# Fitting an antibody to a mixed surface on a GSKIP domain protein

A surface that mixes exposed hydrocarbon with opposite charges poses a double problem: a binder must cover the nonpolar groups without leaving the charged ones buried and unpaired. This case concerned such a site on the GSKIP domain-containing protein of Sparassis crispa, and the binder was an antibody Fv. All structures and binding effects were model predictions, and experiments might show otherwise.

Target sequence: MASDPPDGEFLPFVYSELTNALREQEAFGIKNAAITHFSSFEAVAHVVLLEGRTVVVSLTSRGYTLGVEPERDDPDAAEPFGTTFESIEALLQCVSPMYLAARQAALSSKLGLLS

Starting design: VH: EVQLVESGGGLIQPGGSLRLSCVVSGFTVSDNIMSWIRQAPGKGLEWVSVIDTLGDTDYADSVKGRFTISRDSSQNTLYLQMNSLRAEDTAVYYCARRTLIDYAWGQGTLVTVSS VL: DIQMTQSPSPLSASVGDRVTITCQASQDIYNLLNWYQQKPGKAPKLLIHDASSLKAGVPSRFSGSGSGTDFTFTISSLQPEDIATYYCQQDFSYPLTFGGGTKVEIK

Modelled complex:
Amino acid sequence: MASDPPDGEFLPFVYSELTNALREQEAFGIKNAAITHFSSFEAVAHVVLLEGRTVVVSLTSRGYTLGVEPERDDPDAAEPFGTTFESIEALLQCVSPMYLAARQAALSSKLGLLS
Amino acid sequence: EVQLVESGGGLIQPGGSLRLSCVVSGFTVSDNIMSWIRQAPGKGLEWVSVIDTLGDTDYADSVKGRFTISRDSSQNTLYLQMNSLRAEDTAVYYCARRTLIDYAWGQGTLVTVSS
Amino acid sequence: DIQMTQSPSPLSASVGDRVTITCQASQDIYNLLNWYQQKPGKAPKLLIHDASSLKAGVPSRFSGSGSGTDFTFTISSLQPEDIATYYCQQDFSYPLTFGGGTKVEIK
């Protein structure tokens, strides 16, 4: 991991928030994730979507931003590079059709089992 | 079930070359951050190299320029190409998979570099 | 590079004893520290990540604490199967670095 020098004992909010958000998605919503670097103001992760491709996600005080994907053969104009989302869920719904399907299946299963 | 199985170790003369393999199952090698870690006989652990999900690599200074980490998703295998081997490279070499909350290790393969 | 200093090394204790191992980083690494157990002839096994978070399936007698530069690993009541070498590892920056290890033995 690349990061700024630590300032005391507390992880930057952006690191902790991004880590927790991604950890919550690992059961249903993504294949894997890793924080690649952080500073006091930004945390960046590589996220492996259920589709099998890796996207770059950053978190700042402005929200979750889809970074420019290195090694994309044909940058799809439909992909909203640089767009800031309120939540990791909103970002994943935008870029991962399999995420949306998995989330709806999980919600339907919980409602069916609980009633 | 997650499994990592190293192979390709053996006895080699100084200056020689050797390629280690790590066949993985229960996950896709390219969807994960993969590392090599080594342990000289009777000694502690030393990180050697990493390859991330975008294919970016990093190396310990002691092996930089001599070792190359790579992977082949079609065979679900991680590799370590070791060139210009030295006596101090003698060790058990482990491959490992890193997630947000775990580090899973193989059982290792022994490389002995001796005249 | 971040130096990890681990003590004691070695450590002898009786079954049922509380065992404490310390690890000191040469710079602040927040809580980004892992603890591993390694038995002879076996690969290391992660017990604790992020200083205090117990991996699923690890017995509750194992615990970790600390942040910044000073970290502690505790076995609350040593069992015969806990004989192993224990390593700390900082997960803050490359190169990832390990403590020198603490071999825990039964008296």

Binder residues are marked HC (heavy chain) or LC (light chain), and unmarked residues belong to the target. Numbering is sequential along each chain and follows no antibody scheme.

The site spanned a loop carrying Phe10, Leu11 and Pro12, a helix presenting Tyr15, Leu22, Arg23 and Glu26, and strands bearing Lys31, Asn32, Ala34, Phe38, His46, Val48 and Thr54. In each round, a script made substitutions in the template, the best design so far.

## 1. HC L54M + HC L100A + LC D28Q

This combination left predicted affinity far below that of the starting template, and the variant could not be placed reliably on the target. HC Leu100 in CDR-H3 had rested against Leu22, Arg23 and Ala33, a surface that alanine is probably too short to cover. However, HC Leu54 had also met His46, Thr54 and Pro70, and LC Asp28 had touched Pro6, so the cause was not isolated.

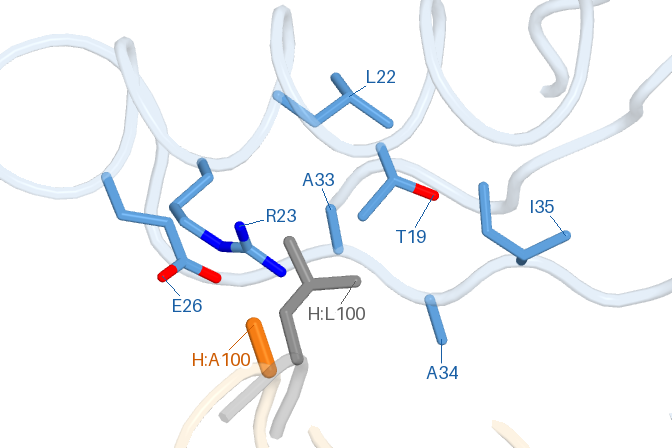
HC L100A is overlaid on the template's pose near Leu22, Arg23 and Ala33, with the old side chain gray, the new one orange and target residues blue. Throughout, dashed lines are the polar contacts of just the one model drawn; the description keeps to bonds found in a majority of the models.

## 2. HC I101R + LC L32I + LC Y94I

When these substitutions were modeled, the stability of the complex was essentially unaffected, and the template stayed. HC Arg101 lay against Arg23 as isoleucine had, and LC Ile32 kept leucine's contacts with Leu11, Tyr15 and Phe38. LC position 94 made no lasting contact in either form. A new backbone hydrogen bond between HC Leu100 and Arg23 brought no evident net benefit.

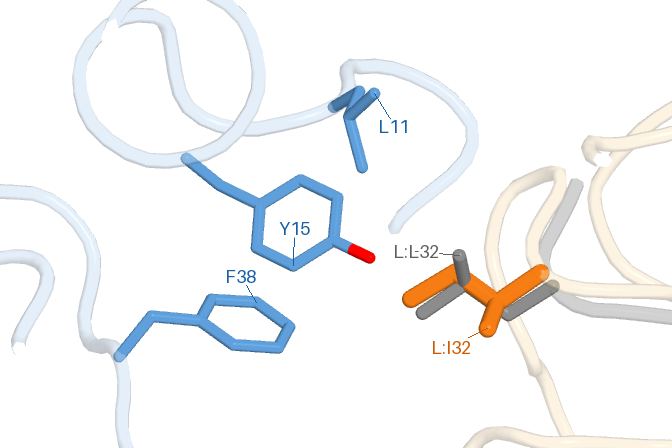
LC L32I is shown beside Leu11, Tyr15 and Phe38.

## 3. LC Y30R + LC Y94F

Against the template, this variant lost heavily on predicted affinity, and no dependable binding arrangement emerged. LC Tyr30 in CDR-L1 had nestled among Pro6, Phe10, Leu11, Pro12 and Phe38. A broad ring suits such nonpolar surroundings better than a flexible, charged arginine does. Since LC Tyr94 had no stable contact, LC Y30R was the likelier cause.

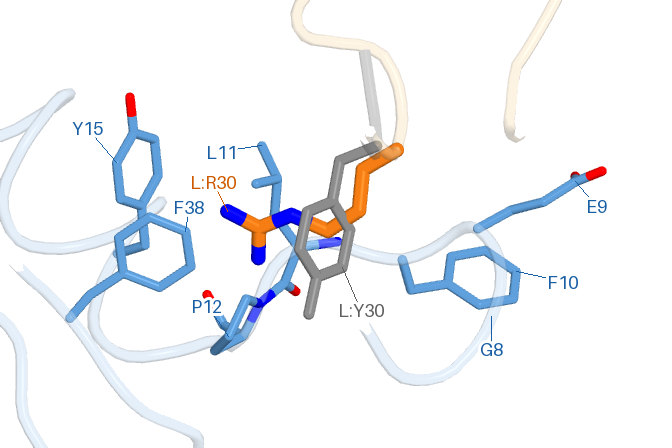
LC Y30R is overlaid on the template's pose near Phe10, Leu11, Pro12 and Phe38.

## 4. HC I33Y + LC H49F

Together, these substitutions were predicted to make the Fv bind better, and the variant became the template. HC Tyr33 in CDR-H1 kept the contact with Ala34. In the framework, LC Phe49 reached Arg23, which histidine had not steadily engaged, and HC Leu100 gained a backbone hydrogen bond to the same residue. An aromatic face can lie along arginine's chain or its flat cationic head, a plausible source of the gain, though neither substitution was tested alone.

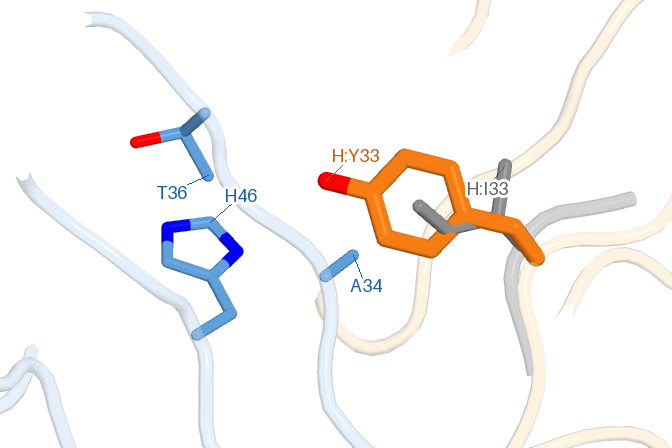
HC I33Y is shown with Ala34, Thr36 and His46.

## 5. LC Y30G + LC F49M + LC D50G

With these substitutions, computed affinity dropped sharply from the template's, and the Fv's placement became uncertain. Glycine left nothing to fill the space of LC Tyr30 around Leu11 and Phe38. Arg23 was meanwhile deprived of both the LC Phe49 ring and its salt bridge partner, LC Asp50. Damage in either region could have accounted for the result.

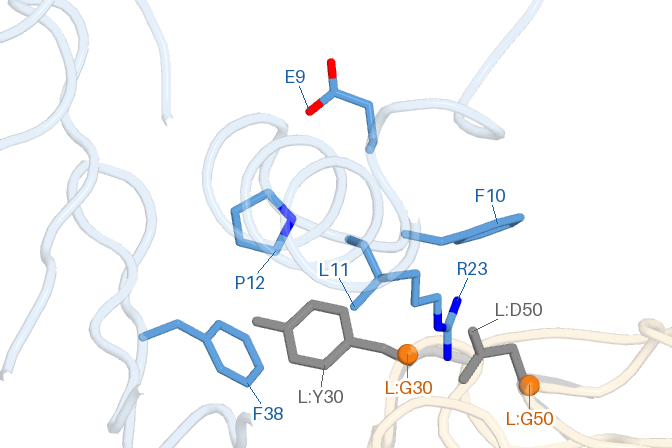
LC Y30G and LC D50G are overlaid on the template's pose with Phe10, Leu11, Pro12, Arg23 and Phe38.

## 6. HC L100S + LC F49R

When this pair was modeled, the complex was strongly destabilized and had no well-defined geometry. HC Leu100 had been covering Leu22, Arg23, Glu26 and Ala33, which a small, polar serine could hardly do. LC F49R put a positive charge where a ring had met Arg23. Both changes probably worked against recognition of the helix, and neither was kept.

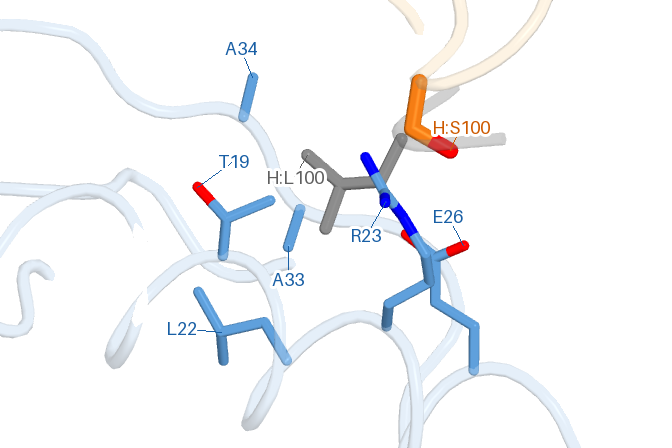
HC L100S is shown near Leu22, Arg23, Glu26 and Ala33.

## 7. HC T53Q + LC L32I

The variant carrying this pair lost to the template on predicted affinity. In CDR-H2, HC Gln53 still touched Val48 but lacked the hydrogen bond that threonine had made to Thr54, perhaps because its polar group extended too far. LC Ile32 preserved the leucine contacts, as in the neutral round 2, which made the missing hydrogen bond the more likely explanation.

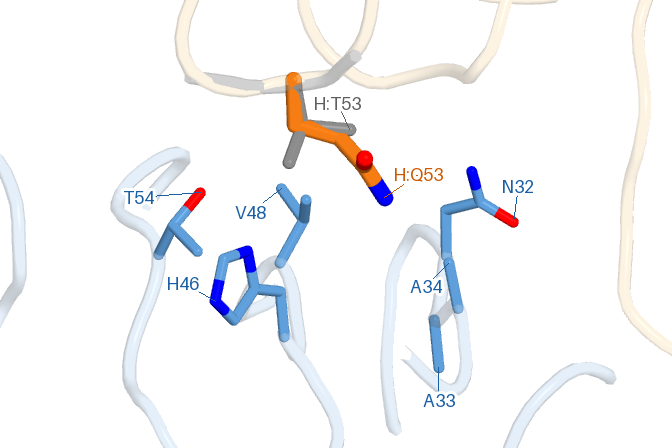
HC T53Q is shown with His46, Val48 and Thr54.

## 8. HC Y33H + HC L54V + HC L100Y

These substitutions made the Fv bind much worse in the prediction, with no trustworthy position on the target. They shrank the HC Tyr33 ring beside Ala34, shortened HC Leu54 beside His46 and Thr54, and replaced HC Leu100 with a bulky aromatic. Smaller and larger residues at HC position 100 had now both accompanied large losses. This suggested a close fit for leucine, although other substitutions were always present.

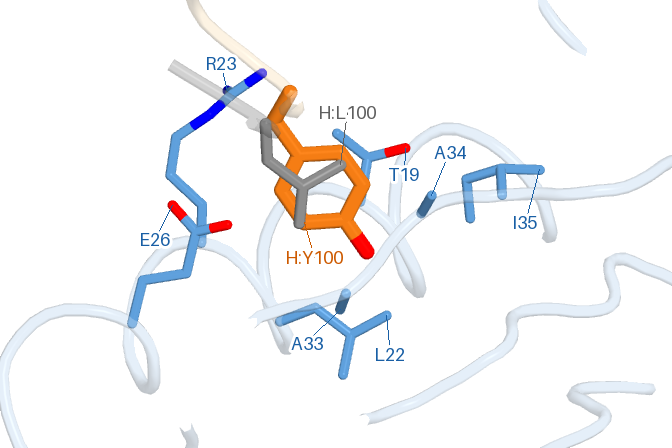
HC L100Y is shown near Leu22, Arg23, Glu26 and Ala33.

## 9. HC I101R + LC L32M

This pair raised predicted affinity over the template and was carried forward. HC Arg101 still lay against Arg23, bringing like charges close, but it also formed a salt bridge with Glu26. HC Leu100 added a backbone hydrogen bond to Glu26. LC Met32 retained Tyr15 and Phe38, while both it and LC Asn31 drew away from Leu11.

The same arginine had formed no salt bridge in round 2, on a different template and with different companions. Its value may therefore have depended on reaching Glu26, though methionine could also have contributed.

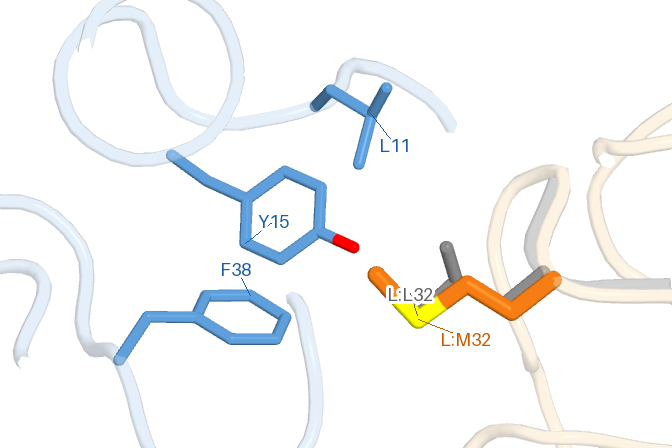
LC L32M is shown beside Leu11, Tyr15 and Phe38.

## 10. LC M32F + LC F92M

When these substitutions were modeled, the complex was destabilized relative to the template. LC Phe32 regained Leu11 while keeping Tyr15 and Phe38, but in CDR-L3, LC Met92 failed to maintain phenylalanine's contact with Phe38. Covering Phe38 may have mattered more than reaching Leu11, or the rigid ring at LC position 32 may have fitted less comfortably.

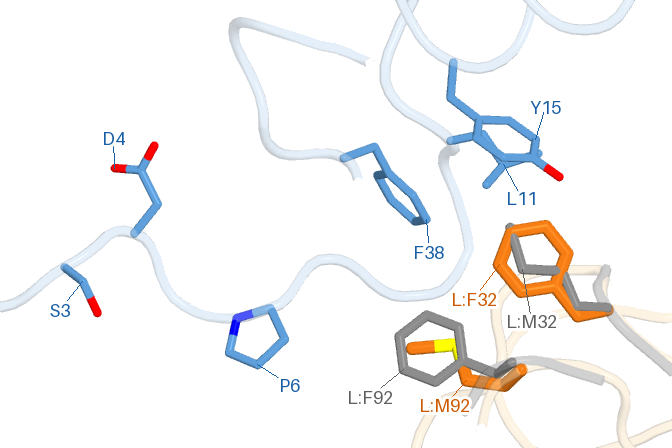
LC M32F and LC F92M are shown with Leu11, Tyr15 and Phe38.

## 11. HC D52Y + HC T99S

Against the template, this variant was a distant loser on predicted affinity, and its binding mode was unresolved. HC Asp52 had only grazed His46, and HC Thr99 had only brushed Glu26 and Asn32. Such light contacts did not explain the loss. Crowding by tyrosine or altered loop shapes were possibilities.

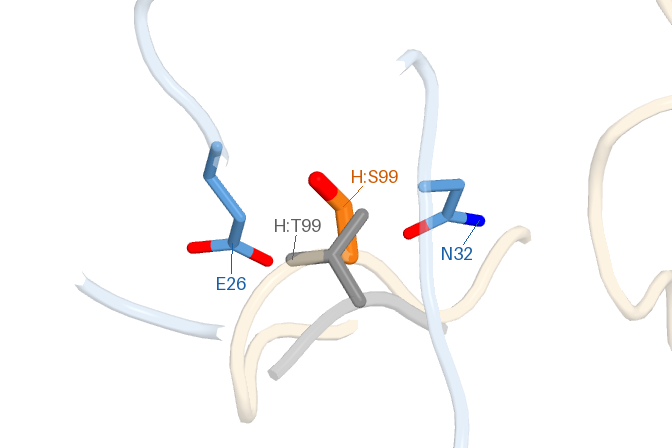
HC T99S is overlaid on the template's pose near Glu26 and Asn32.

## 12. HC R98S + LC F49H

This pair was predicted to make the Fv bind far worse than the template. HC position 98 remained at the fringe of Asn32, but LC His49 made only glancing contact with Arg23, and the salt bridge from HC Arg101 to Glu26 disappeared. The result agreed with round 4 in pointing to phenylalanine over histidine, though HC Arg98 may also have supported CDR-H3 from within.

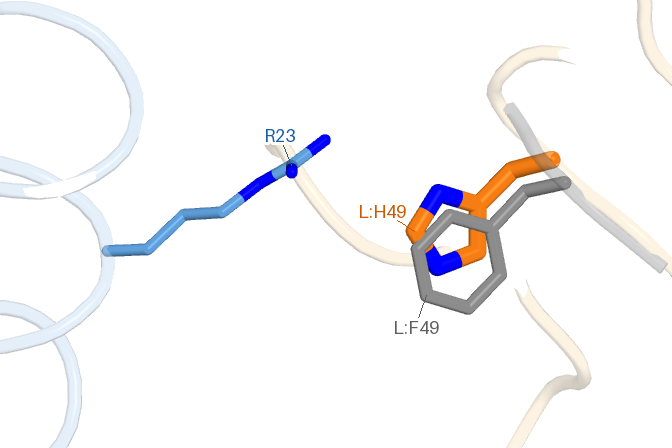
LC F49H is shown beside Arg23.

## 13. HC N32S + LC Y30R + LC F49L

Computed affinity fell steeply with these substitutions, and no convincing complex was obtained. HC Asn32 had hydrogen-bonded to the target's Asn32, a reach that serine might not match, and leucine removed the aromatic face beside Arg23. LC Y30R again accompanied a large loss, adding to the suspicion that the patch around Leu11 and Phe38 needed a ring.

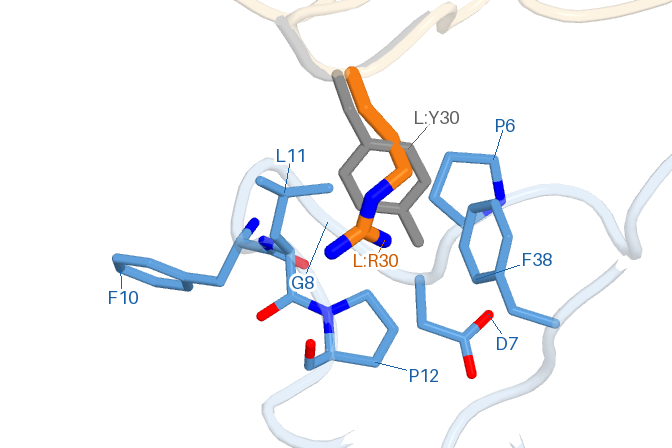
LC Y30R is overlaid on the template's pose beside Phe10, Leu11, Pro12 and Phe38.

## 14. LC N31D + LC F49W

Modeling this pair gave a less stable complex than the template's. LC Trp49 still lay against Arg23, and LC Asp31 skimmed Leu11 as asparagine had, so the contacts offered no clear explanation. The larger indole may have fitted poorly, or the new charge may have been unwelcome near a nonpolar residue.

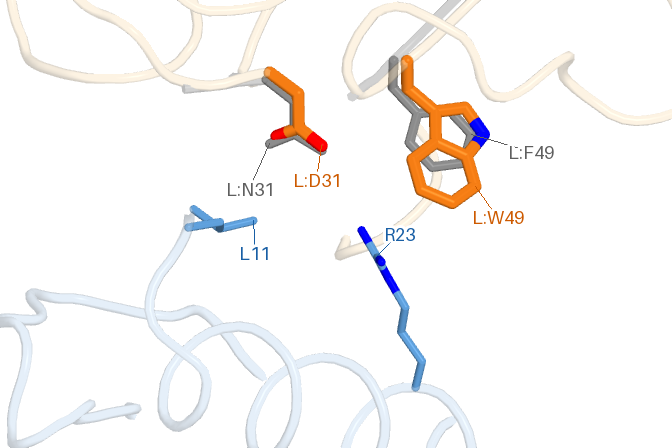
LC F49W and LC N31D are shown with Arg23 and Leu11.

## 15. HC D31E + LC D50S

This variant roughly tied on predicted affinity and did not replace the template. HC Glu31 preserved the salt bridge to Lys31, the backbone hydrogen bond to Asn32 and the contact with Val48. In CDR-L2, LC Ser50 exchanged the salt bridge to Arg23 for a hydrogen bond, while the charge of HC Arg101 no longer sat close to Arg23. Less attraction may have been offset by less repulsion.

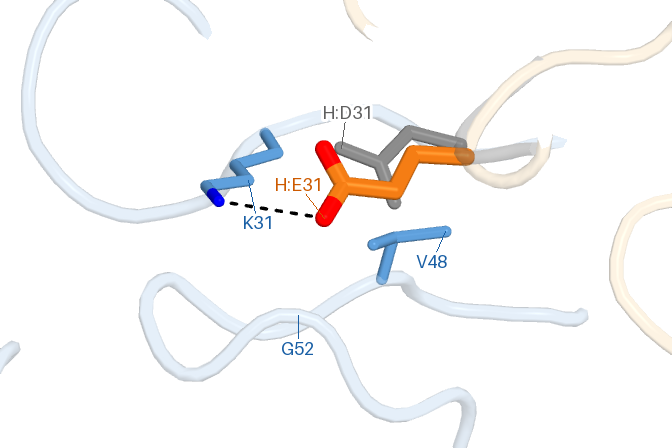
HC D31E is shown with Lys31, Val48 and Gly52.

## 16. LC D28N + LC F49Y + LC F92I

These substitutions were predicted to make the Fv bind better, and all were adopted. LC Asn28 stayed at the margin near Gly8, LC Tyr49 kept a ring against Arg23, and LC Ile92 maintained the contact with Phe38. The contacts thus did not explain the gain. Removing a negative charge near the acidic stretch of Asp7 and Glu9 might have helped, as might subtler changes in fit.

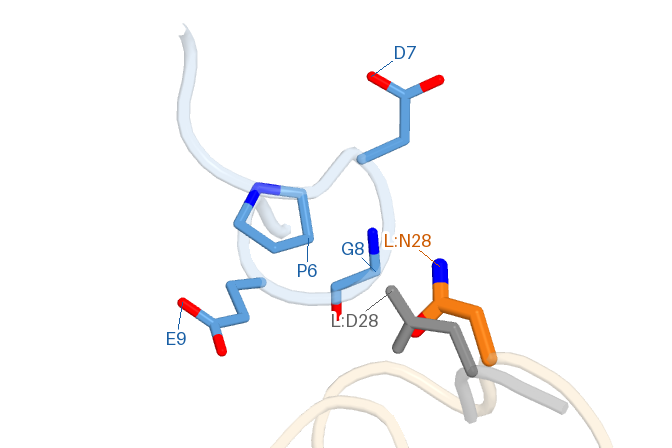
LC D28N is shown near Pro6, Asp7, Gly8 and Glu9.

## What the target asks of a binder

The best design came from round 16 and differed from the start by HC I33Y + HC I101R + LC D28N + LC L32M + LC H49Y + LC F92I. Its predicted binding was far better than the starting design's, and its interface was modeled with moderate confidence.

Final design: VH: EVQLVESGGGLIQPGGSLRLSCVVSGFTVSDNYMSWIRQAPGKGLEWVSVIDTLGDTDYADSVKGRFTISRDSSQNTLYLQMNSLRAEDTAVYYCARRTLRDYAWGQGTLVTVSS VL: DIQMTQSPSPLSASVGDRVTITCQASQNIYNMLNWYQQKPGKAPKLLIYDASSLKAGVPSRFSGSGSGTDFTFTISSLQPEDIATYYCQQDISYPLTFGGGTKVEIK

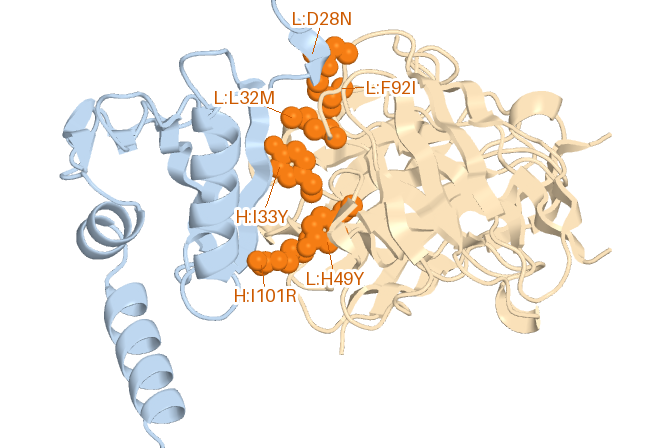
The final complex is shown with the target pale blue, the binder pale orange and side chains that differ from the start as orange spheres.

Because substitutions came in groups, the preferences at single positions remained inferences. On the helix, the predictions favored leucine at HC 100 against Leu22 and Arg23, and arginine at HC 101 when it could reach Glu26. Arg23 was best met by phenylalanine or tyrosine at LC 49, with aspartate or serine as a polar partner at LC 50.

The patch around Leu11, Tyr15 and Phe38 favored tyrosine at LC 30, methionine at LC 32, and isoleucine or phenylalanine at LC 92. Along the strands, the predictions favored an acid at HC 31 for Lys31, asparagine at HC 32 for Asn32, and threonine at HC 53 for Thr54. Leucine was retained at HC 54, beside tyrosine at HC 33, which met Ala34 and hydrogen-bonded to His46 in the final model.

The predictions argued against replacing HC Leu100 or LC Tyr30, lengthening HC Thr53, or giving LC 49 a histidine, a tryptophan or a nonaromatic side chain. They also counseled care with HC Asp52, HC Arg98 and HC Thr99, whose replacement accompanied large losses even though they scarcely met the target.